Substitutions in a minibinder against a DUF1738 domain-containing protein

The target was a DUF1738 domain-containing protein from Flavobacteriales, possibly just one domain of it: MTTTTQTIHQAMQNCNSKEEKKQLLKSLSIQAKEAIELGTTEEATVNSVLISWLTNEEHQEFNGFWEWKKKGFKVKKGEQGFFVWSKKMKSKDKQSEDEDKEYTFYSLAYLFSNAQVEPITPKENA

The starting design was a helical minibinder of 81 residues: SNLSLDEVFKAFEKIVDNKETLSLKEKKKIMREIARSKHISKDLRRAARMALRAKSQKEFDALLDHAFNKMIFDYPDVFAQ

Backbone model:
């Protein structure tokens, strides 16, 4: 077996806690920002860089759960989603989780690839 | 009442499937049933309560997505229906 660093897919799926996922995502975000600043990527945002790194022959399209459902697909049982930063959220009430940003906060958003979904049952799709 | 986890998922699905036709009041009625369930995690309950405080459809819909992401984390097997 050729030794390589753990793939981003393996790294995300080996996280077992919210804290591990946030730490991984923060570390990947530092690398993504560096790639943007150095111009080694064409992507303009951290999330788009992360998605480009998640993209390979097996995983080519990434959508949230409900977007897949709108396209006629459901997430296979037991599949673990990949995660990126959520959209910026505003709330006047306290949000105790993920207060990493100054005036905004972000949390984890889950994406599932085309390899993690299947068509909704034939009788419902027909 | 006390929604089971499967019923919580179906409640989320009902809001999403009828996103354009349900009023904010109707969406909150369903979300309130989610928040009352004894079977959901504290993180999911907190997220549901945040959505109940939304003052607009746009704010509610963003907080709905946030709440559902908590359900994916805590109960990955339930949403694979």
């Amino acid at each position: 077996m050729t030794t390589t660093t753990q793939t981003i897919h393996q790294a995300m799926q080996n996280c077992n806690s919210k804290e591990e996922k946030k730490q991984l995502l923060k570390s990947l975000s530092i690398q993504a920002k560096e790639a943007i600043e150095l111009g080694t990527t064409e992507e303009a945002t951290v999330n788009s860089v992360l998605i480009s790194w998640l993209t390979n022959e097996e995983h080519q399209e990434f959508n949230g759960f409900w977007e897949w459902k709108k396209k006629g697909f459901k997430v296979k049982k037991g599949e673990q989603g990949f995660f990126v930063w959520s959209k910026k959220m505003k709330s006047k009430d306290k949000q105790s989780e993920d207060e990493d940003k100054e005036y905004t906060f972000y949390s984890l958003a889950y994406l599932f690839s085309n390899a993690q979904v299947e068509p909704i049952t034939p009788k419902e799709n027909a | 009442s006390n929604l089971s986890l499967d019923e919580v998922f179906k409640a989320f699905e009902k809001i999403v499937d009828n996103k354009e036709t349900l009023s904010l009041k109707e969406k909150k009625k369903i979300m309130r049933e989610i928040a009352r369930s004894k079977h959901i995690s504290k993180d999911l309950r907190r997220a549901a309560r945040m959505a109940l405080r939304a003052k607009s459809q746009k704010e509610f819909d963003a907080l709905l997505d946030h709440a559902f992401n908590k359900m994916i984390f805590d109960y990955p097997d339930v949403f694979a229906q």

Every structure and outcome here was computed rather than measured, so the effects on binding are at best reasonable guesses.

The site combined aromatic surfaces with several lysines. Binder helices 1 and 4 met at the target's helical pair F65 and W66, with target K69 nearby. Helix 4 also lay against the target's strand residues M89, A109 and Y110 and reached its K18 and K21. Binder helix 3 paired a charge with target K18, while helix 5 touched target F65, V75, K77 and F112. Each mutant was compared with the parent sequence, meaning the best design up to that point.

The first mutant, F to Y at position 68 in helix 4, scored far below the starting design. The phenylalanine had rested against target F65 and W66, and with tyrosine the binder could not be placed reliably. The added hydroxyl may have lacked room or a hydrogen-bonding partner among those rings.

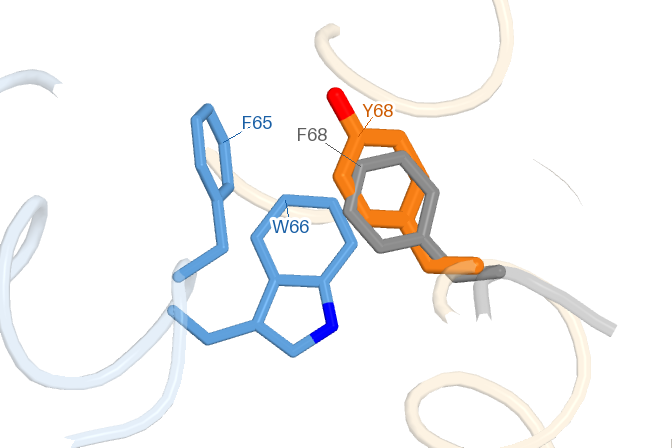
F to Y at binder position 68, with the old side chain in gray, the new one in orange and target F65 and W66 in blue. Here and below, any dashes link polar atoms that lie close in one sampled model; the text counts only contacts that most of the models share.

With N to F at position 69, also in helix 4, predicted binding was much weaker. The asparagine had touched target A109 and Y110 and hydrogen-bonded to the Y110 backbone. Phenylalanine is larger and cannot make that bond, which may be why no dependable binding mode emerged.

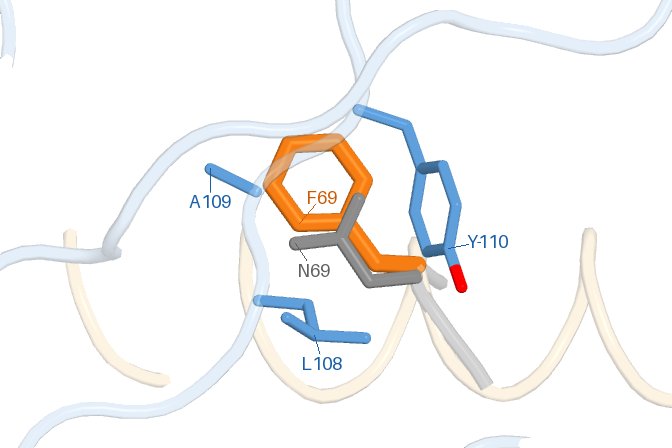
N to F at binder position 69, beside target L108, A109 and Y110.

Changing A to T at position 80 in helix 5 gave a mutant that outperformed the parent sequence in silico. Alanine had reached only target K77, whereas threonine also met V75, so the slightly larger, branched side chain probably filled this spot better. The substitution was carried forward.

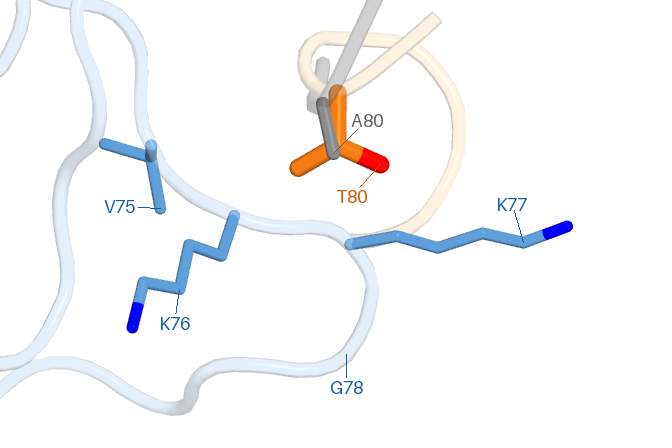
A to T at binder position 80, with target V75, K76, K77 and G78.

D to W at position 43 in helix 3 scored below the new parent sequence. The aspartate had formed a salt bridge with target K18, and tryptophan found no lasting contact. A useful charge pair had apparently been lost with nothing in return.

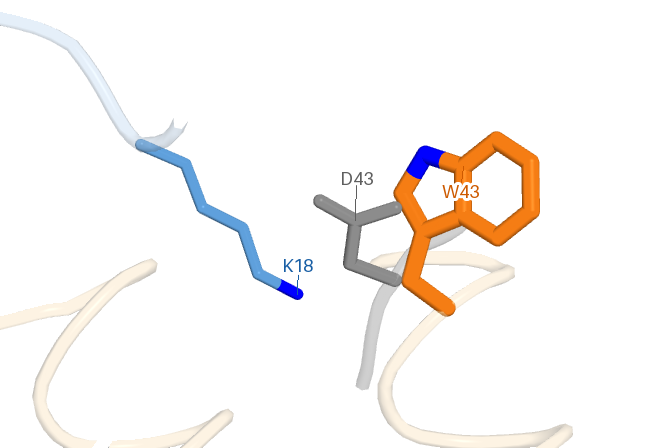
D to W at binder position 43, with target K18.

N to W at position 69 underperformed by a wide margin in silico. In this parent sequence the asparagine lay against target Y110 and hydrogen-bonded to the backbone of both L108 and Y110. As with phenylalanine, the mutant's placement was uncertain, suggesting that a bulky ring cannot stand in for a small amide against this strand.

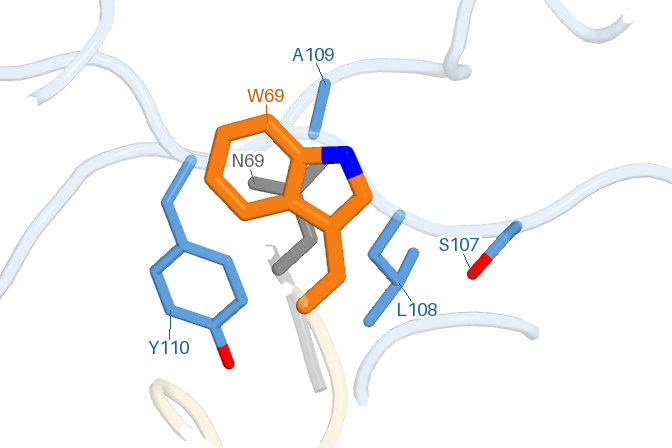
N to W at binder position 69, alongside target S107, L108, A109 and Y110.

For M to K at position 50 in helix 3, predicted binding was weaker. Methionine had leaned on target F105, but the charged lysine settled against nothing. Binder N69 also lost its packing and backbone hydrogen bond with target Y110, and binder I72 lost target F112, so the cost may have spread to helix 4.

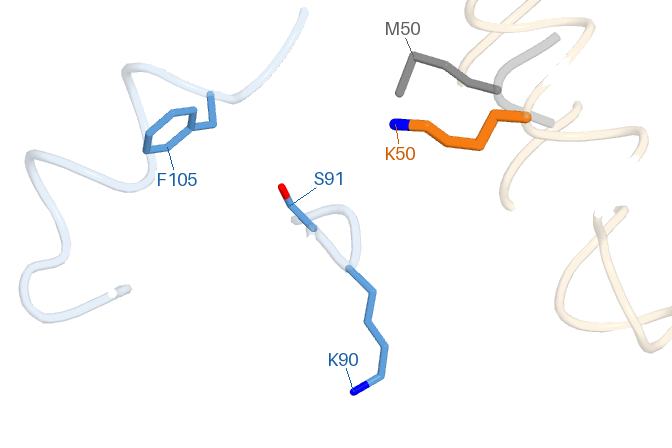
M to K at binder position 50, with target K90, S91 and F105.

H to Y at position 66 in helix 4 scored about level with the parent sequence and was not kept. Histidine had touched target M89 and hydrogen-bonded to S107. Tyrosine lacked that bond but contacted target M89, F105 and S107, and the broader packing plausibly made up the difference.

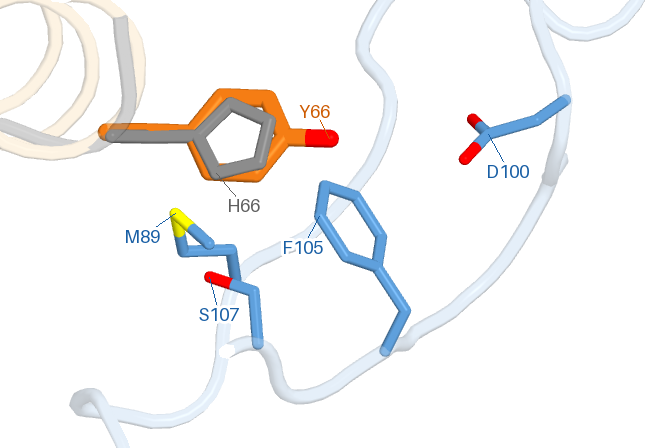
H to Y at binder position 66, with target M89, D100, F105 and S107.

H to T at the same position underperformed in silico. Threonine held neither target M89 nor S107. Elsewhere, packing was lost between binder E13 and target K69 and between binder I72 and target F112, although binder K55 no longer sat near the like charge of target K92. Taken with the tyrosine result, this suggested that position 66 needed the reach of a ring.

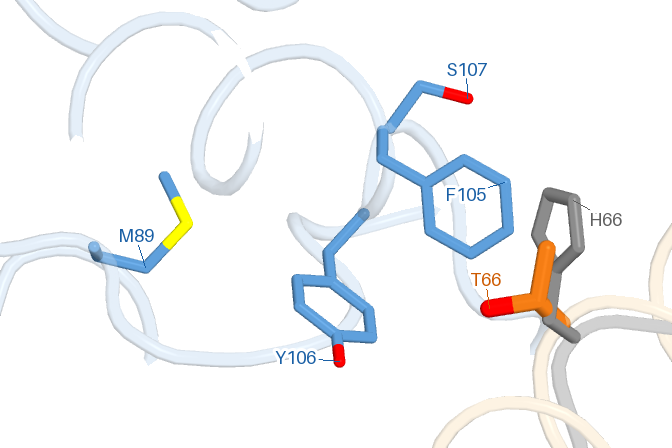
H to T at binder position 66, with target M89, F105, Y106 and S107.

F to D at position 9 in helix 1 made predicted binding far weaker. The phenylalanine had nestled against target F65 and W66, and the mutant yielded no trustworthy arrangement of the complex. A short carboxylate is costly to strip of water and was presumably a poor partner for those rings.

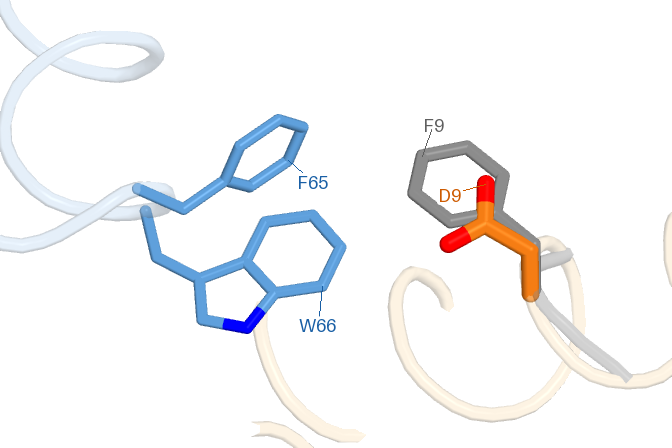
F to D at binder position 9, with the mutant laid onto the earlier design's pose beside target F65 and W66.

F to H at position 73 in helix 4 scored above the parent sequence. Histidine gave up phenylalanine's contact with target S17, kept those with K18, K21 and Y110, and added a hydrogen bond to Y110. A polar ring seemed to suit this mix of lysines and tyrosine, though binder K55 also ceased to lie close to target K92, which may have helped. H73 joined T80 in the parent sequence.

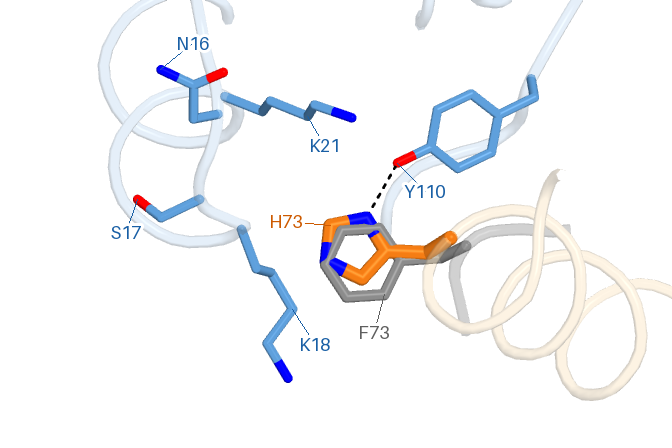
F to H at binder position 73, among target N16, S17, K18, K21 and Y110.

K to N at position 55, in a binder loop, left predicted binding essentially unchanged. Neither side chain engaged the target consistently, so there was probably little repulsion left to relieve. The lysine stayed.

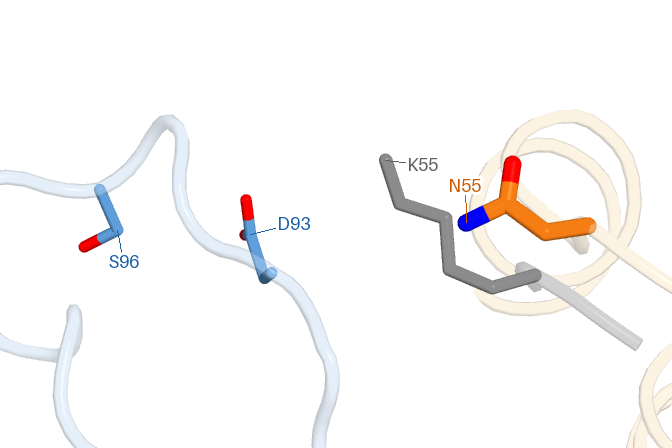
K to N at binder position 55, with target D93 and S96.

E to I at position 13 in helix 1 scored far below the parent sequence. Isoleucine retained glutamate's packing with target W66 and K69 and even added F65, but could not form the salt bridge to K69. Meanwhile binder F9 lost target W66, and binder N69 lost target A109 and its bond to the Y110 backbone. The extra hydrophobic contact apparently could not pay for the missing charge pair and these disturbances.

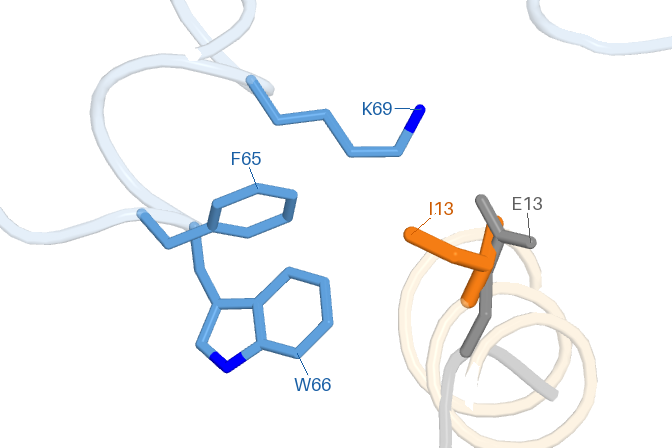
E to I at binder position 13, with target F65, W66 and K69.

R to K at position 53 in helix 3 roughly matched the parent sequence in silico and was not adopted. Arginine had no persistent partner, while lysine formed a salt bridge with target D93. The contacts did not explain why this brought no gain.

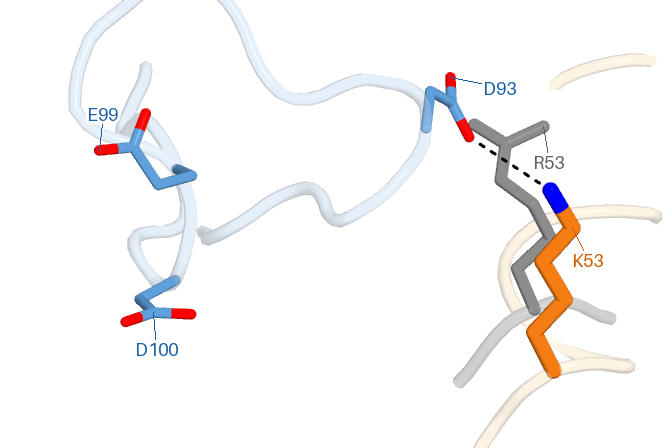
R to K at binder position 53, with target D93, E99 and D100.

After T to I at position 80, predicted binding was weaker. Isoleucine kept target K77 but lost V75, and neighboring binder F79 lost target F112. Since threonine outscored both alanine and isoleucine, its intermediate size or its hydroxyl probably mattered more than hydrophobic bulk.

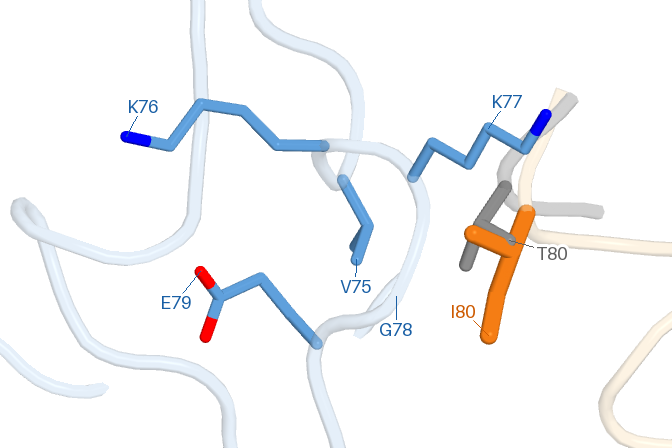
T to I at binder position 80, along target V75 through E79.

F to V at position 79 in helix 5 greatly outperformed the parent sequence in silico. Phenylalanine had touched target F65 and F112, and valine touched only F65. Binder E13 also lost its packing against target K69, but binder T80 gained a hydrogen bond to the backbone of target G78. The smaller side chain may have let helix 5 settle where that bond could form. V79 was carried forward.

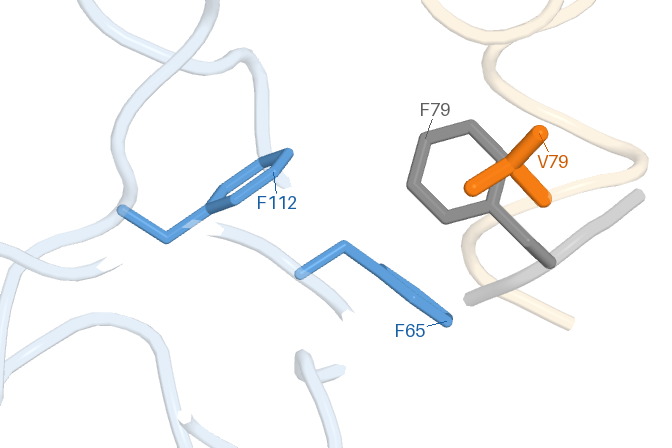
F to V at binder position 79, with target F65 and F112.

L to V at position 63 in helix 4 scored on a par with this parent sequence, and leucine was retained. Both residues only grazed target M89, so shortening the side chain probably changed little at the interface.

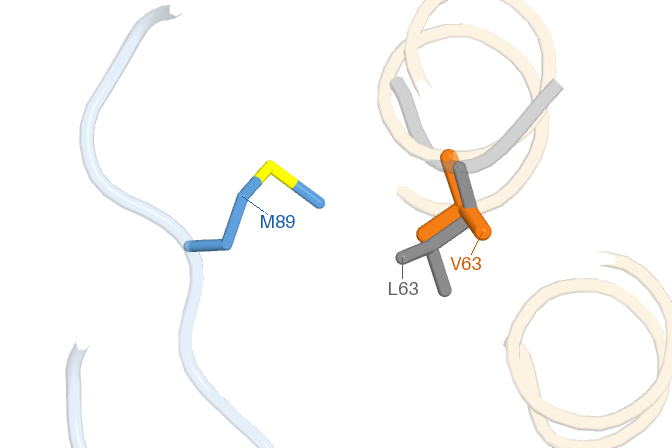
L to V at binder position 63, with target M89.

The best design overall combined F to H at position 73, F to V at position 79 and A to T at position 80: SNLSLDEVFKAFEKIVDNKETLSLKEKKKIMREIARSKHISKDLRRAARMALRAKSQKEFDALLDHAFNKMIHDYPDVVTQ

It scored far above the starting design, and its interface was predicted with confidence. In that complex, binder H73 hydrogen-bonded to target K21 as well as Y110.

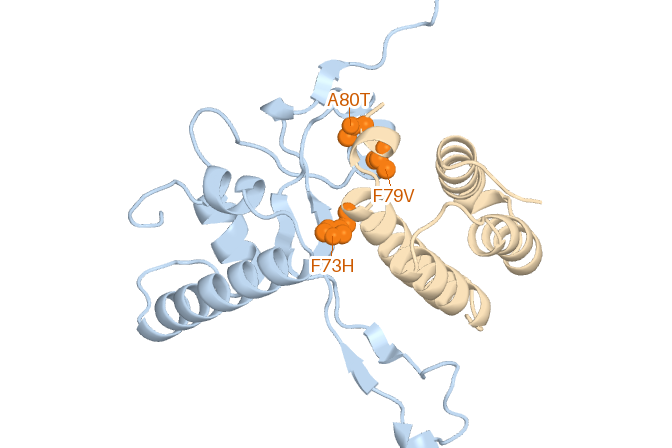
The whole final complex, with the target in pale blue, the binder in pale orange and the side chains that differ from the start as orange spheres.

Taken together, the predictions favored a binder that covered target F65 and W66 with phenylalanines at positions 9 and 68 and held the target's Y110 backbone with asparagine at 69. They favored acidic residues at binder positions 13 and 43, opposite target K69 and K18 respectively, along with methionine over lysine at 50 and a histidine or tyrosine ring at 66. Toward the binder's C-terminus they preferred a hydrogen-bonding ring at 73, a compact hydrophobic residue at 79 and threonine at 80. Binder V16, D17 and I72 also contacted the target but were never varied, while the substitutions tried at 53, 55 and 63 made little difference.

The changes to avoid, by these predictions, were a negative charge at 9 or a hydroxyl at 68 against the target's aromatic pair, large rings at 69, a short side chain at 66, a bulkier hydrophobic one at 80, and hydrophobic replacements for the acidic residues at 13 and 43.